Researcher: The target is an anti-anti-sigma factor from Mycobacteriaceae: MSLSLTITTAGGSACLRVAGELDYQNTTELVTAVSQLITQQPAPTQIHLDFSELVFCDSAGLSGLLLVHRQTDQAGIELHLDQRPLVLDRLLHTTGTYEHLVTSVGRETATADPQGRNDTRPGETRVR

The starting design is a 63-residue minibinder: SIEIRILKRMVRHLRDKIKYLKEELAKDPSKELERQIERAYKTIELIRKNIRIYAEEEAKANN

Where does it sit?

Modeller: Its two helices lie against target helix residues including S59, S63, L66, L67 and R70, and reach loop residues D23 and Y24. All structures and outcomes here are computed predictions, not measurements.

Researcher: What does R9->Q do in the binder's first helix?

Modeller: The candidate ranks about level with the starting design, our reference. Arginine hydrogen-bonds to the backbone of target T95, while glutamine makes no lasting contact, so that bond seems dispensable. R9 stays.

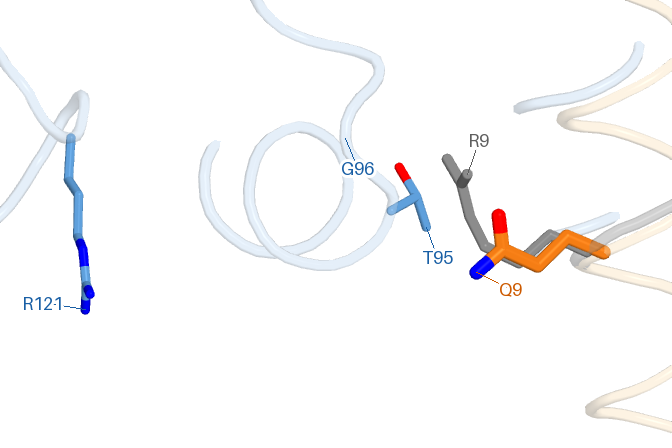
R9->Q near target T95 and G96, with the old side chain gray, the new one orange and target residues blue. Only one of the repeated predictions is pictured each time, with dashes for its possible hydrogen bonds; some don't hold up in repeat predictions, and the text doesn't count them.

Researcher: And L14->F/Y54->D, one in each helix?

Modeller: It ranks far lower, with no reliable pose. Binder L14 only grazes target S59, but Y54 rests on target L67 and R70 and hydrogen-bonds to the L66 and L67 backbone. A small, charged aspartate probably suits that leucine surface poorly, though either substitution could be responsible.

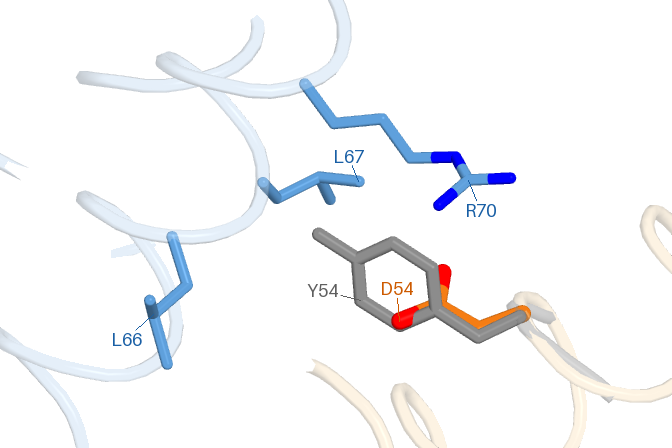
Y54->D overlaid on the reference pose, by target L66, L67 and R70.

Researcher: What about H13->L/Q36->K?

Modeller: The ranking is essentially unchanged, so the reference stands. Neither position holds a steady target contact before or after. Binder Y54 loses its bond to the target L67 backbone, at no evident cost.

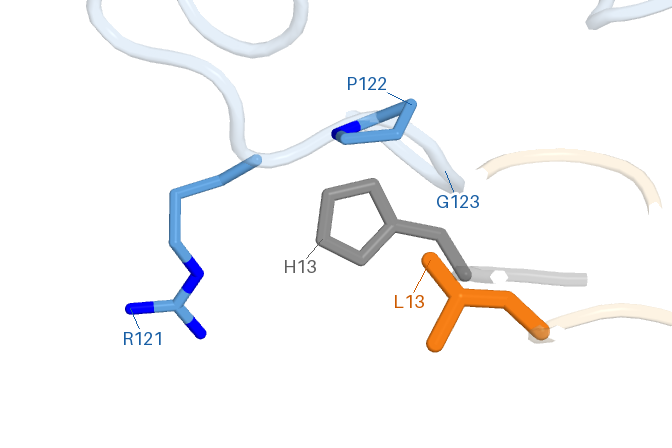
H13->L with target R121, P122 and G123.

Researcher: How does D16->F/L46->W fare?

Modeller: Lower than the reference. Binder position 16 stays off the target. Tryptophan keeps the leucine's contacts with target T27 and A60 and adds a hydrogen bond to S63, while binder I2 gains contact with target H100. These gains don't explain the drop, and we keep neither substitution.

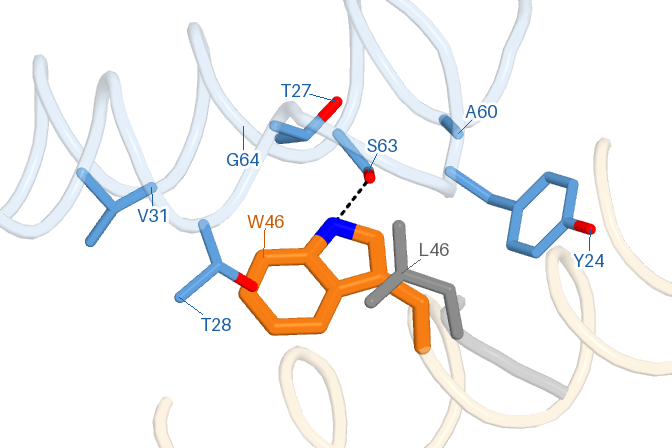
L46->W among target T27, A60 and S63.

Researcher: What happens with I47->Y/Y54->L in the second helix?

Modeller: This candidate ranks far lower and has no credible placement. Binder I47 lies against the small target S59, where tyrosine may be too bulky, and leucine at 54 gives up the ring covering target L67 and R70. The two effects can't be separated.

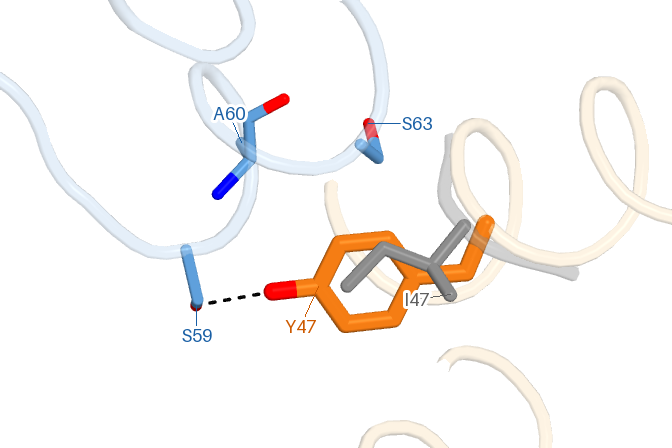
I47->Y near target S59, A60 and S63.

Researcher: And E57->Q?

Modeller: It ranks higher and becomes the reference. Glutamate forms a salt bridge with target R70, whereas neutral glutamine only brushes L67, R70, Q71 and Q74. The bridge is evidently unnecessary, but the contacts don't account for the gain.

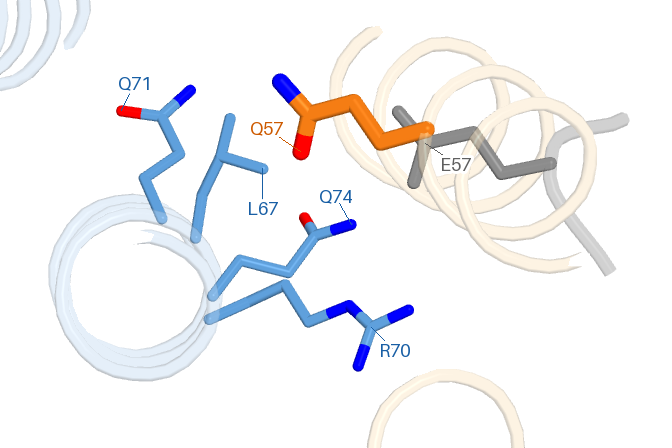
E57->Q beside target L67, R70, Q71 and Q74.

Researcher: What comes of M10->I/Q57->N?

Modeller: It ties, more or less, and isn't carried forward. Methionine nestles against target S59, L62 and S63, while the shorter, branched isoleucine just skims S59, L62 and T95. Asparagine remains at the fringe and no longer reaches target R70.

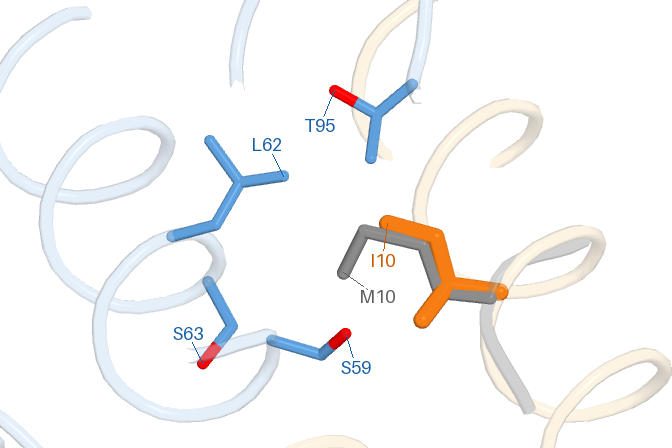
M10->I near target S59, L62, S63 and T95.

Researcher: How about E3->D/I47->V?

Modeller: The pair ranks higher and joins the reference. Both side chains shrink by one carbon yet keep their partners: D3 hydrogen-bonds to target H100, and V47 touches target S59 and S63. Binder M10 loses contact with target S63, and binder T43 with S59. Nothing there clearly explains the improvement or singles out one substitution.

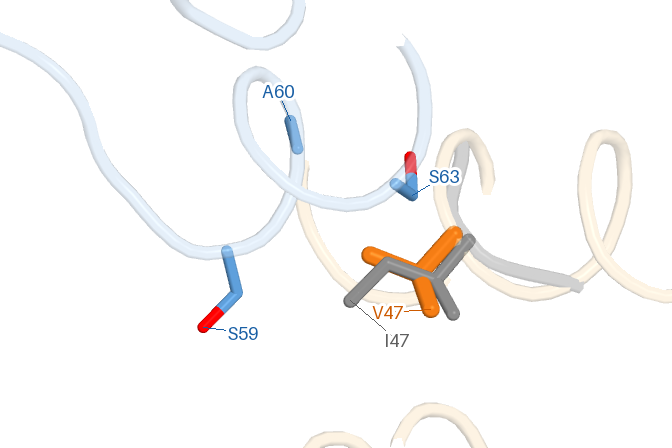
I47->V facing target S59, A60 and S63.

Researcher: And H13->L/N50->D?

Modeller: Far lower, without a dependable pose. Binder H13 has no steady contact, but N50 hydrogen-bonds to target S63 and lies against L67. That makes the new charge at 50 the likelier cause.

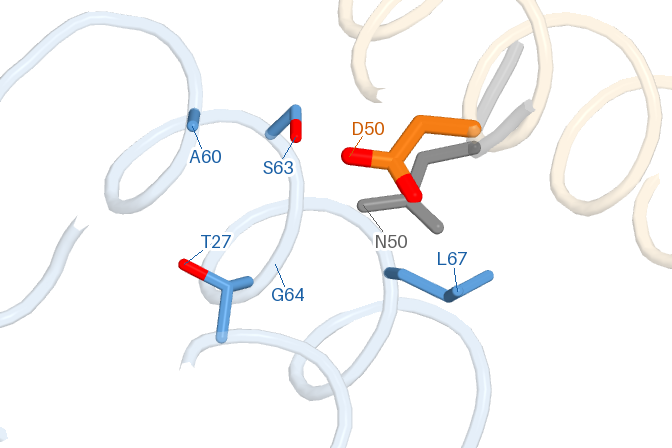
N50->D overlaid on the reference pose, near target S63, G64 and L67.

Researcher: What does N50->D do alone?

Modeller: It too ranks far lower, and the pose is again uncertain, so this substitution is enough for the drop. Aspartate resembles asparagine in shape, but its charge may be hard to bury beside target S63 and L67 in this design.

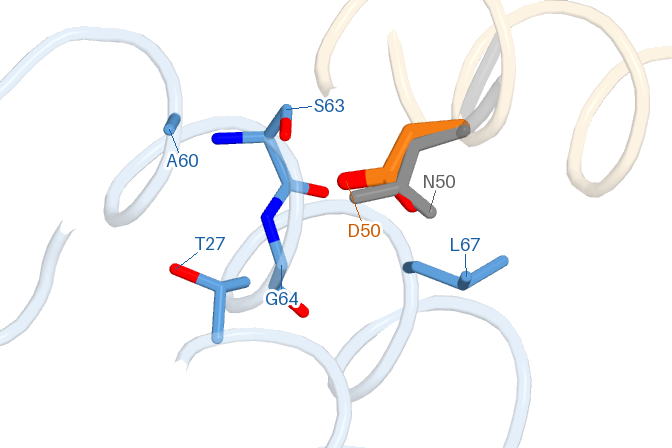
N50->D alone, overlaid on the reference pose, with target A60, S63 and L67.

Researcher: What about Y54->K/E58->Y?

Modeller: The candidate ranks far below the reference and finds no convincing pose. Binder Y54 covers target L66, L67 and R70, and binder E58 also touches R70. Putting a positive lysine near that arginine while removing an acid could be unfavorable, though neither substitution is isolated.

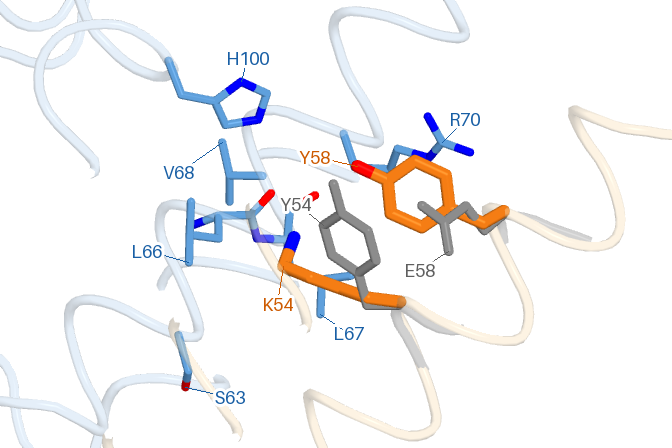
Y54->K/E58->Y overlaid on the reference pose, around target L66, L67 and R70.

Researcher: And N50->D/Y54->F?

Modeller: Together they rank higher, giving a new reference. D50 keeps the hydrogen bond to target S63 and the contact with L67, and F54 covers L66, L67 and R70 as tyrosine does. Binder T43 regains target S59, while V47 loses S59 and S63, and D3 lies less closely against H100.

Since D50 alone ranks far lower, removing the tyrosine hydroxyl is what makes it acceptable. Perhaps the interface can't accommodate both polar groups. Whether F54 would help without D50 is unknown.

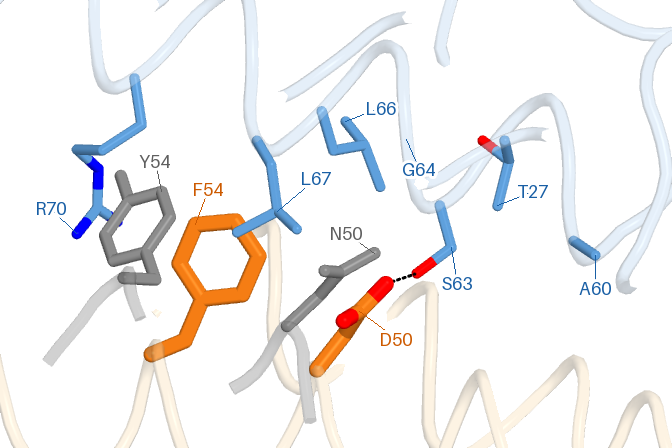
N50->D/Y54->F against target S63, L66, L67 and R70.

Researcher: From there, what does F54->H do?

Modeller: It ranks far lower, leaving no trustworthy pose. Histidine is still aromatic, but it is smaller and more polar, probably a poor substitute for a phenyl ring against target L66 and L67.

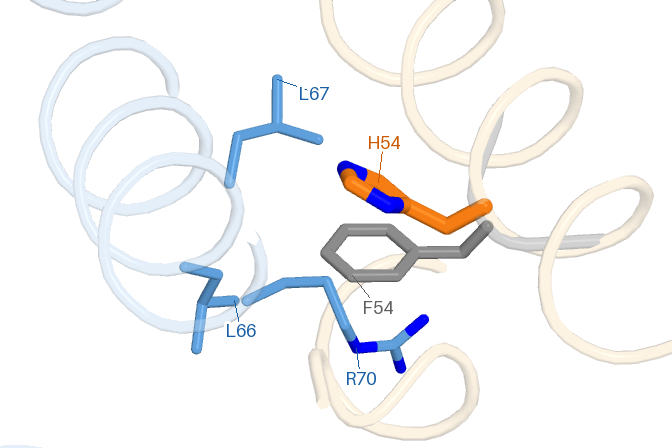
F54->H overlaid on the reference pose, by target L66, L67 and R70.

Researcher: How does I6->P/E58->D compare?

Modeller: Much lower, with its placement unresolved. In the reference, binder I6 rests on target L66 and T97, and E58 forms a salt bridge with target R70. Aspartate keeps the charge, while proline tends to disrupt a helix, so I suspect the proline.

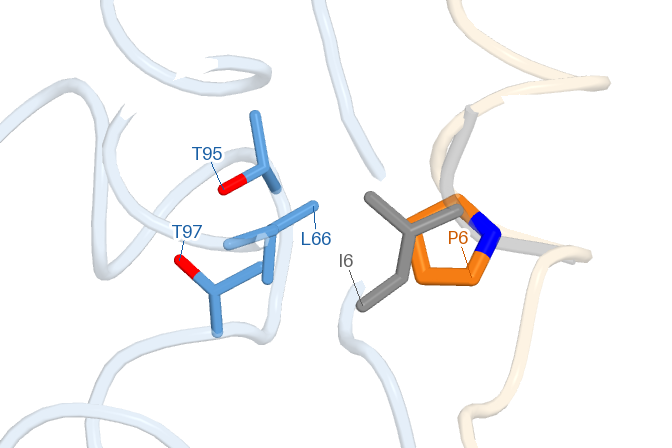
I6->P overlaid on the reference pose, near target L66, T95 and T97.

Researcher: And K17->H/F54->Y?

Modeller: This one ranks far lower and has no settled pose. Binder K17 makes no steady contact, whereas tyrosine returns a hydroxyl to the ring lying on target L66, L67 and R70. That recreates the binder's D50 and Y54 pairing, the probable cause, although K17->H isn't ruled out.

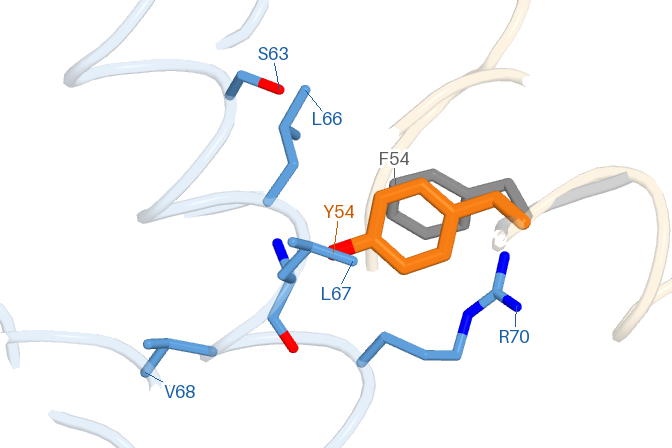
F54->Y overlaid on the reference pose, among target S63, L66, L67 and R70.

Researcher: What about M10->L/E58->D?

Modeller: It ranks higher, and both substitutions are kept. Leucine preserves methionine's contacts with target S59 and L62, and binder D58 retains the salt bridge to target R70. The unchanged partners don't explain the gain, but tolerance of D58 supports blaming proline in the previous pairing.

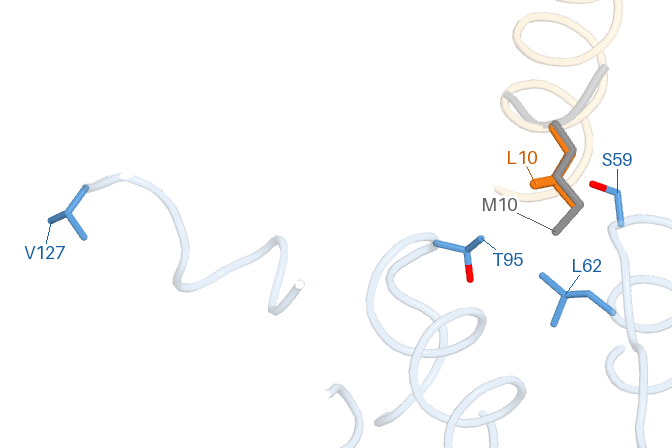
M10->L beside target S59, L62 and T95.

Researcher: Which design is best overall?

Modeller: That last candidate, carrying E3->D/M10->L/I47->V/N50->D/Y54->F/E57->Q/E58->D. It ranks far higher than the start, with a confidently predicted interface.

Its sequence is: SIDIRILKRLVRHLRDKIKYLKEELAKDPSKELERQIERAYKTIELVRKDIRIFAEQDAKANN

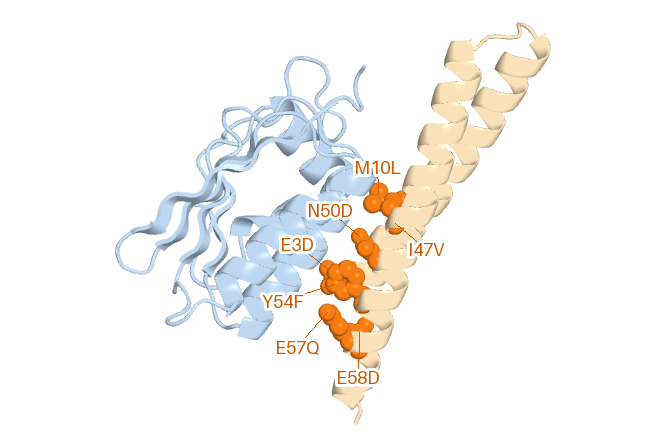
The final complex, with the target pale blue, the binder pale orange and side chains that differ from the start as orange spheres.

Researcher: So what does this target want from a binder?

Modeller: The predictions favor hydrophobic side chains over target L62, L66 and L67, supplied by binder I6, L7, L10, I53 and especially F54. Binder 50 offers a hydrogen bond to target S63, as asparagine alongside Y54 or aspartate alongside F54. Around target R70, the best model places acids at binder 3 and 58 and a neutral, hydrogen-bonding glutamine at 57, with D3 also bonding to target H100.

At the other end, binder R39 pairs with target D23, while K42, T43 and L46 cover target Y24, T27, S59 and A60. Those contacts persist, but their necessity isn't established.

The predictions argue against combining binder D50 with Y54, and against histidine at 54. On weaker evidence from paired substitutions, they also disfavor charged or nonaromatic residues at 54, proline at 6, and bulky rings at 46 or 47.